Substitutions in an Antibody Fv Against a Bola-like Protein

The target is a Bola-like protein from Dikarya, possibly one domain of it.

Target sequence: MFRATGITKLQSSATRFLNAQTTTRRSYTQILSDLERQIHTKLMRSHLQPTSLEVSDISGGCGSMFAINIVSPEFKGLGMVKQHKLVNEVLKEEIKGWHGLQLSTKAE

Starting antibody Fv, with VH and VL each numbered sequentially from its own first residue: VH: QVQLVQSGAEVKKPGSSVKVSCKASGGNSGRDIISWVRQAPGQGLEWMGGIVIYLGMTNYAQKFQGRVTITADESTSTAYMELSSLRSEDTAVYYCARFLPGDGGTLFGGTNPLDIWGQGTTVTVSS VL: QSALTQPASVSASPGQSITISCTGTSSDPRLLDYLSWYQQHPGKAPKLLIFDVSKRPSGVSHRFSGSKSGNTASLTISGLQAEDEADYYCASFDFKLGRVFGTGTKVTVL

Co-folded model of the target and the binder:
């Protein structure tokens, strides 16, 4: 059997979702949907104390797919897996109903 | 070199439950994202749900909501699918399949194809 | 029914070309943008043939090609060979339904 897999041809999944986000970014300051606002508020109030946070519904308004960019001092010294675990603990109930999540975490 | 190895065939009575395992081997980091797909005899492929192993984050197809439970053991890189209240129409081959996230990419769902598949686990439900 | 519909069967002689259609019925406008195709021989797990409509993973024969037009994606198998006799499924992701598979097409080599 040929050993080549789709891994080498399946570059970043983030690129597929990021294109939708970058083309739909709102030009005015923060008129978020109710659901985007709920998620944003929950993360801003969390122990993560983000210094930068963007939340976008990338499912065309269905509330089933989100892109989240979060910068937090609490990510310092942590690898990506642990950074993701911290975000997941904050949003674990919300994520149960989602079909997709694009997550970018940075420690600034 | 990455392989998904599933547990062996099962014969079950109606009303019981089945739990199928799927161990990822040959990979690294434990960042696998596993989908469960079944195929009844002579029928097509049907997505049941999936899990991000290192987060325990799950999603389920609406048809299976309430009957399927997908879990994982991060330390062994193993996902499990449990289907309860079995009926004869649950007779099928159950596959696990995976994709790896990209650079900060999709953790669950999304358009990524399923590039590595397990060998399948036949579950037979008979009276 | 399924958000992705395929013909039940297609047949042709060795050396001919065949095309398998996959038609979307979902309201998701992105349904066919990232469509993949899988080949399944009897008793075997599916194998990825095509992703992102037209891209081949390493090691997949150039005899397999994919395209889309309107609300229909197509898999073309040129130079049909005996080992191409299998079931073929399109698949994608729907923002309401999650991961979806087409109804499947049996290819018979005459």

Every structure and every effect described here is computed, the effects resting on an interface score from a structure prediction model, and none has been measured.

The first round makes one substitution in the starting Fv, methionine 57 to isoleucine in CDR-H2 of VH. The variant is a poorer predicted binder, so the starting Fv remains the parent sequence. Met57 lies against Ile95 on a target helix, while Ile57 cannot be placed there with confidence. Both side chains are hydrophobic, so the difference may lie in shape: isoleucine is branched close to the backbone and less flexible than methionine.

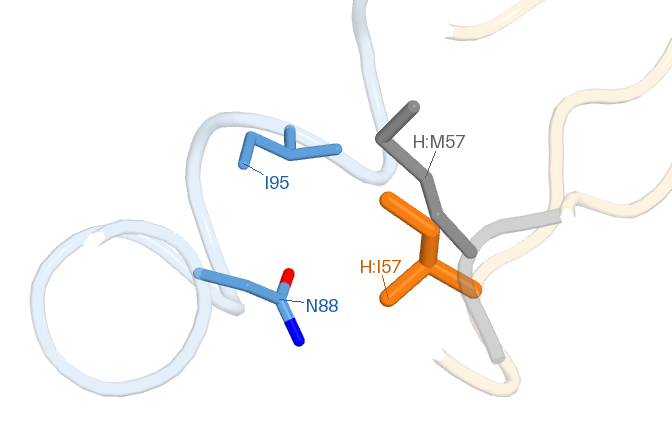
Methionine 57 to isoleucine in VH, with the old side chain in gray, the new one in orange and target residues Asn88 and Ile95 in blue. Throughout, dashed lines are the polar contacts of just the one model drawn; a bond that most other predictions lack is treated as absent in the text.

The second round changes glycine 109 to tryptophan in CDR-H3 of VH. Computed binding goes up by a large margin, and the variant becomes the parent sequence. Gly109 has no side chain and only grazes the target's His99 and Gly100. Trp109 covers Gly100 and Leu101, and its backbone hydrogen-bonds with that of Leu101. The loop also resettles: the backbone of Leu107 pairs with the target's Leu103, Phe108 moves onto Gln102 and gives up its own backbone bond with Leu101, and Thr111 reaches Met65. The gain probably owes much to the broad aromatic surface that tryptophan brings to a spot glycine leaves empty.

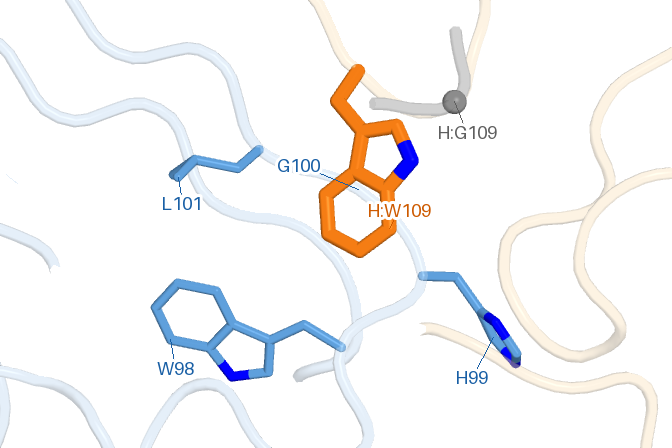
Glycine 109 to tryptophan in VH, drawn with target residues Trp98, His99, Gly100 and Leu101.

Two substitutions come together in the third round: phenylalanine 108 to valine in CDR-H3 of VH, and lysine 96 to arginine in CDR-L3 of VL. The complex is predicted to be about as stable as before, and the parent sequence stays in place. Phe108 rests on the target's Gln102, whereas Val108 makes only slight contact with Leu101. In VL, Lys96 sits against Cys62 and its backbone bonds to His99; Arg96 keeps no more than a faint touch on His99. These losses would suggest a cost, and the contacts do not explain why none appears.

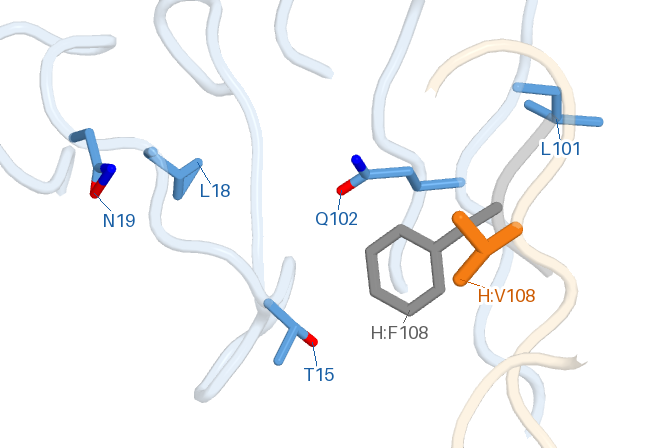
Phenylalanine 108 to valine in VH, drawn with target residues Thr15, Leu18, Asn19, Leu101 and Gln102.

In the fourth round, leucine 107 of CDR-H3 in VH becomes proline. This is predicted to destabilize the complex severely, and the parent sequence is kept. Leu107 packs against Leu101 and Leu103 on a target strand, and its backbone bonds with that of Leu103. Pro107 retains only a weak contact with Leu101, and the neighboring Trp109 loses its backbone bond as well. Proline is rigid and has no backbone N–H, which likely makes it a bad fit for a stretch held by backbone pairing.

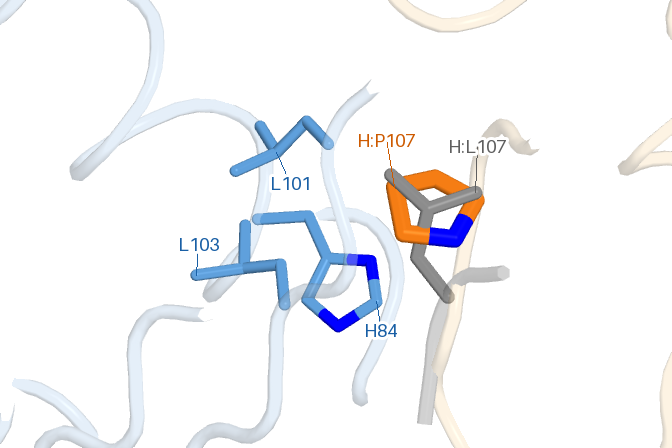
Leucine 107 to proline in VH, drawn with target residues His84, Leu101 and Leu103.

The fifth round combines arginine 31 to asparagine (CDR-H1) and leucine 55 to threonine (CDR-H2) in VH with arginine 56 to serine (CDR-L2) and glycine 98 to serine (CDR-L3) in VL. Computed binding goes down sharply, so the parent sequence is unchanged. Before the change, Arg31 packs on the target's Met80 and Val81. Leu55 lies over His84, Lys85 and Asn88, with a backbone bond to Asn88. VL Arg56 has no lasting contact, and VL Gly98 only skims His99. None of the four replacements is placed with confidence. Threonine is smaller and more polar than leucine, which may contribute, but the round cannot divide the blame.

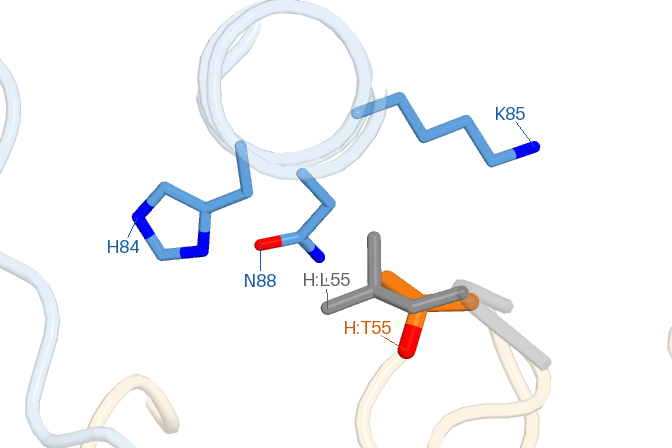
Leucine 55 to threonine in VH, drawn with target residues His84, Lys85 and Asn88.

Four VH substitutions make up the sixth round: methionine 57 to isoleucine in CDR-H2, and leucine 100 to arginine, glycine 102 to proline and tryptophan 109 to isoleucine in CDR-H3. The result is a much poorer predicted binder, and the parent sequence carries on. Met57 touches Ile95 and Leu101, and Ile57 keeps only Ile95. Position 100 has no steady contact in either version, and Pro102 loses a faint touch on Gln11. Ile109 gives up the packing on Gly100 and Leu101 along with the backbone bond, leaving a slight contact with His99. Losing the large aromatic ring is a plausible cause, though the other substitutions cannot be excluded.

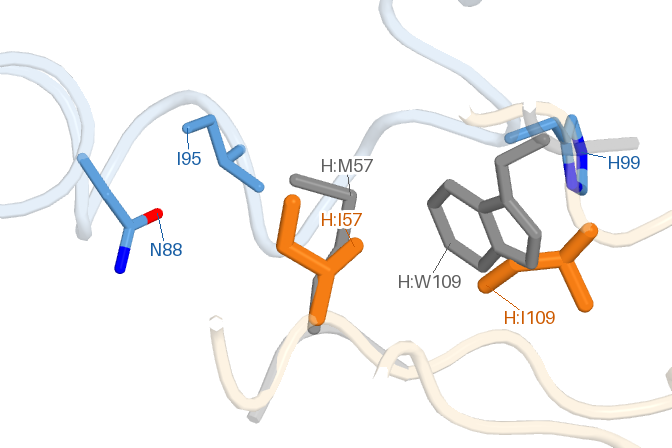
Tryptophan 109 to isoleucine and methionine 57 to isoleucine in VH, with the old binder laid onto the new pose and target residues Asn88, Ile95 and His99.

The seventh round returns to leucine 55 in CDR-H2 of VH, this time changing it alone, to proline. The complex is predicted to be strongly destabilized, and the parent sequence is retained. The packing of Leu55 on His84, Lys85 and Asn88, and its backbone bond to Asn88, give way to a proline that cannot be placed reliably. The likely reason is that proline offers neither leucine's flexible hydrophobic chain nor its backbone N–H.

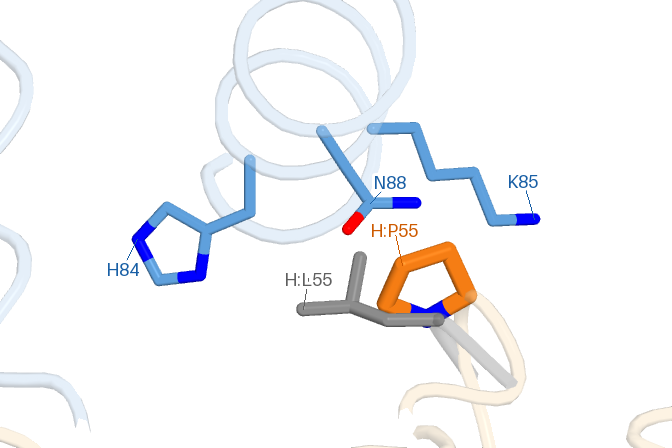
Leucine 55 to proline in VH, with the variant laid onto the earlier pose and target residues His84, Lys85 and Asn88.

The eighth round takes tyrosine 54 to isoleucine (CDR-H2), aspartate 103 to threonine and phenylalanine 108 to serine (both CDR-H3) in VH, and lysine 55 to histidine (CDR-L2) in VL. Computed binding falls far below that of the parent sequence, which stays. Tyr54 packs on Val81 and His84 and hydrogen-bonds to His84; Ile54 holds only Val81. Thr103 loses a faint contact with Gln11, Ser108 exchanges packing on Gln102 for a light touch, and VL position 55 has no steady contact either way. Leu107 also comes off Leu101 and Leu103. Isoleucine cannot hydrogen-bond through its side chain, which may be part of the cost.

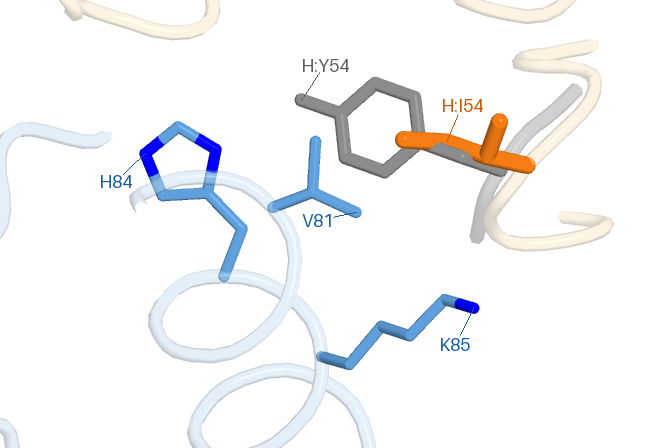
Tyrosine 54 to isoleucine in VH, drawn with target residues Val81, His84 and Lys85.

All four substitutions of the ninth round are in VH: arginine 31 to glutamate (CDR-H1), methionine 57 to leucine (CDR-H2), and threonine 106 to glutamate and phenylalanine 108 to valine (both CDR-H3). Together they give a better predicted binder, which becomes the parent sequence. Glu31 still rests on Met80 and Val81, and Leu57 still meets Ile95 but not Leu101. Glu106 moves from Ser104 to Phe17, and Val108 only brushes Leu101. Thr111 gains a hydrogen bond to Gln102, while Leu55 loses its backbone bond to Asn88 and VL Lys96 leaves Cys62. The contacts are so mixed that they do not explain the gain, and no single substitution can be credited.

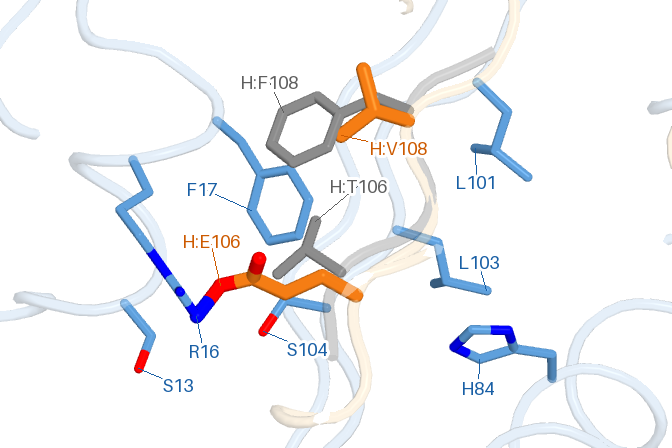
Threonine 106 to glutamate and phenylalanine 108 to valine in VH, drawn with target residues Ser13, Arg16, Phe17, His84, Leu101, Leu103 and Ser104.

In the tenth round, aspartate 103 in CDR-H3 of VH changes to proline on its own. Predicted binding is essentially level, so the parent sequence does not change. Neither residue makes steady contact with the target, which fits the small effect, although the pose shifts.

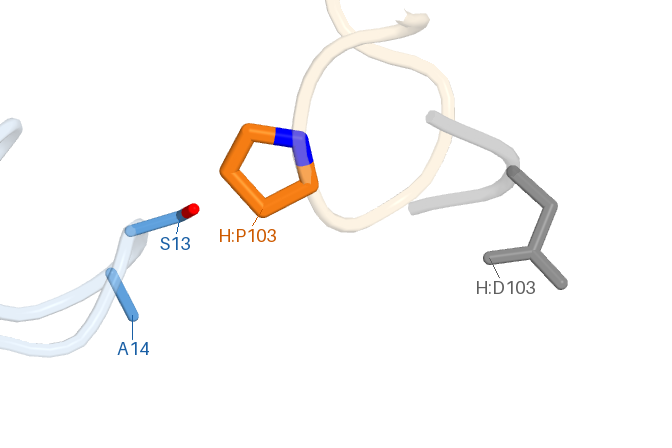
Aspartate 103 to proline in VH, with the old binder laid onto the new pose and target residues Ser13 and Ala14.

The eleventh round pairs that same proline 103 with phenylalanine 99 to glutamate, also in CDR-H3 of VH. The pair is predicted to stabilize the complex, and it goes forward as the parent sequence. Position 99 touches nothing steadily before or after, but Pro103 here packs on the target's Leu10. In the shifted pose Trp47 reaches His99, Trp109 adds Trp98, and Asn59 swaps a bond to the backbone of His99 for one to its side chain. Glu31 leaves Met80, and Thr111 loses its bond to Gln102. Since proline 103 alone is neutral, glutamate 99 seems to matter, by itself or in combination, and any effect it has must be indirect.

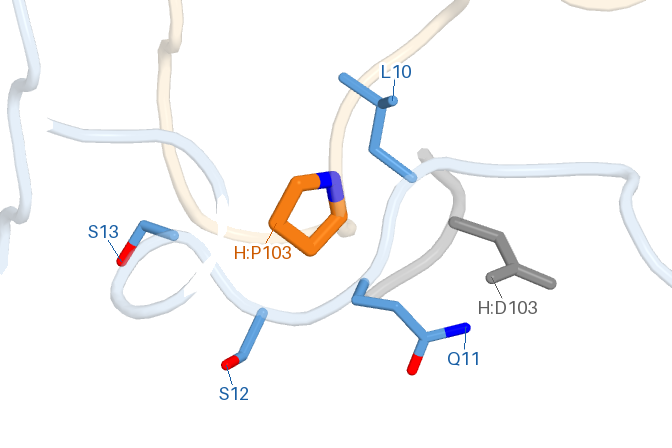
Aspartate 103 to proline in VH, with the old binder laid onto the new pose and target residues Leu10, Gln11, Ser12 and Ser13.

The twelfth round joins tyrosine 54 to aspartate (CDR-H2) and glycine 102 to alanine (CDR-H3) in VH with serine 58 to asparagine (CDR-L2) and glycine 98 to arginine (CDR-L3) in VL. This is a far poorer predicted binder, and the parent sequence holds. Tyr54 has its packing on Val81 and His84 and its bond to His84 to lose; the other three make only marginal contacts, with Leu10, with Ala4 and Thr5, and with His99 respectively. No replacement is confidently placed. Aspartate lacks tyrosine's aromatic ring, a likely handicap at position 54, but the effects remain entangled.

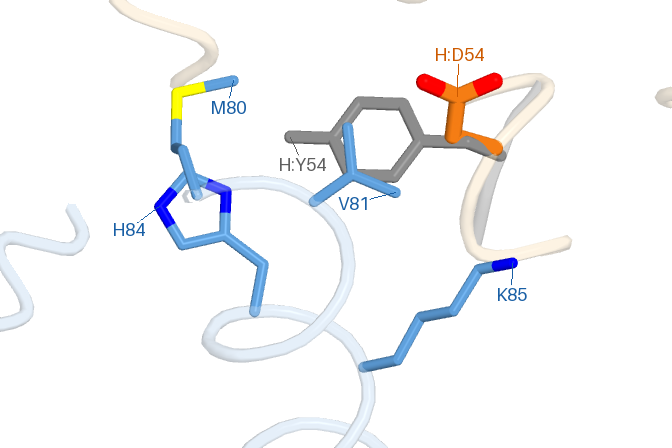
Tyrosine 54 to aspartate in VH, with the variant laid onto the earlier pose and target residues Met80, Val81, His84 and Lys85.

The thirteenth round changes proline 101 to phenylalanine (CDR-H3) in VH, and tyrosine 34 to histidine (CDR-L1), arginine 56 to asparagine and serine 58 to tyrosine (both CDR-L2) in VL. The complex is predicted to be greatly destabilized, and the parent sequence stays. Pro101 shares a backbone-to-backbone bond with Leu10; Phe101 packs on Thr5 and Lys9 instead. VL Tyr34 lies on Arg16 and Leu18, but His34 barely meets Lys9. VL position 56 is idle throughout, and Tyr58 loses a faint contact. The shifted pose also costs Trp47 its hold on His99 and Trp109 its hold on Trp98. Phenylalanine's bulk may force some of this movement, though the round does not isolate it.

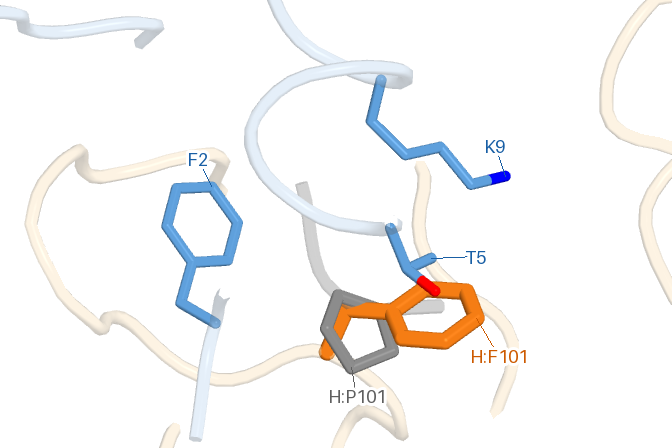
Proline 101 to phenylalanine in VH, drawn with target residues Phe2, Thr5 and Lys9.

In the fourteenth round, leucine 57 in CDR-H2 of VH becomes tyrosine. It is a poorer predicted binder than the parent sequence, which is kept. Tyr57 holds Ile95 and adds packing and a hydrogen bond with Asn88, so the local contacts look richer. Elsewhere, VL Tyr34 leaves Arg16 and VL Phe51 leaves Ile7. Tyrosine's greater size may shift the Fv at the expense of the VL contacts.

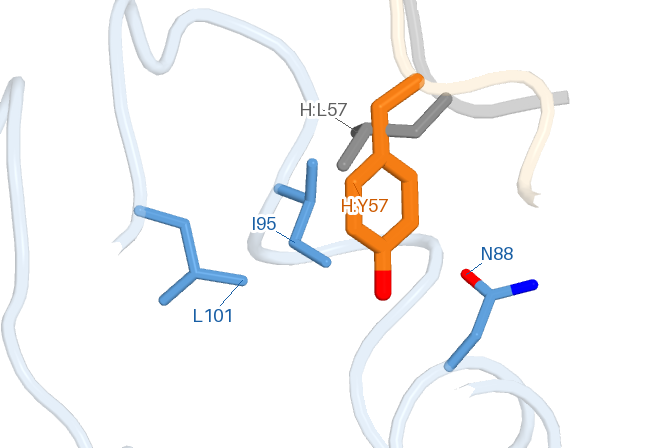
Leucine 57 to tyrosine in VH, drawn with target residues Asn88, Ile95 and Leu101.

The best predicted binder overall is therefore the eleventh-round variant, far ahead of the starting Fv by computation. In VH it carries Glu31, Leu57, Glu99, Pro103, Glu106, Val108 and Trp109; VL is unchanged.

Final sequence: VH: QVQLVQSGAEVKKPGSSVKVSCKASGGNSGEDIISWVRQAPGQGLEWMGGIVIYLGLTNYAQKFQGRVTITADESTSTAYMELSSLRSEDTAVYYCARELPGPGGELVWGTNPLDIWGQGTTVTVSS VL: QSALTQPASVSASPGQSITISCTGTSSDPRLLDYLSWYQQHPGKAPKLLIFDVSKRPSGVSHRFSGSKSGNTASLTISGLQAEDEADYYCASFDFKLGRVFGTGTKVTVL

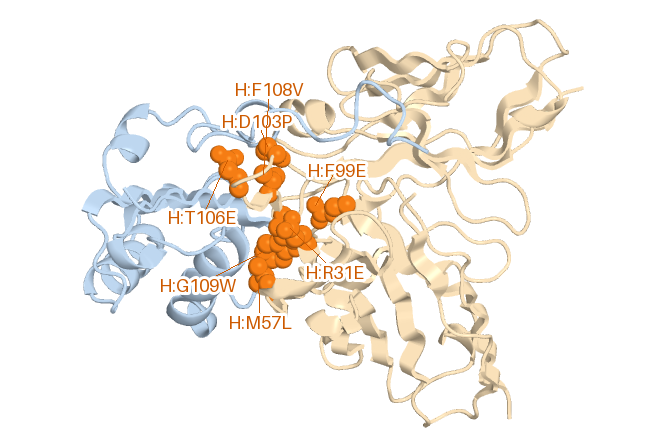
The whole final complex, with the target in pale blue, the binder in pale orange and the side chains that differ from the start as orange spheres.

Taken together, the predictions favor a binder that presents hydrophobic and aromatic side chains to this target while keeping its backbone pairing intact. The clearest lessons come from single substitutions in VH. Position 109 favors tryptophan over glycine, against the strand around Gly100 and Leu101. Positions 55 and 107 favor leucine, the first over His84, Lys85 and Asn88, the second on Leu101 and Leu103, and proline is to be avoided at both. Position 57 calls for a modest, flexible hydrophobic residue facing Ile95: methionine and leucine both appear in favored designs, while isoleucine and tyrosine each score worse alone. Tyrosine at 54 is worth keeping for Val81 and His84, with some doubt, because its replacements were tested only in groups. Position 108 seems tolerant of phenylalanine or valine. Proline at 103 is neutral alone and favorable alongside glutamate 99. In VL, Tyr34 near Arg16 and Leu18 merits the same caution as Tyr54, while Phe93 and Phe95, around Met65, and Asp52, in a salt bridge with Arg16, are untested but look worth preserving. Finally, an added local contact is no guarantee of a better prediction, as tyrosine 57 shows, so the whole pose needs checking after each substitution.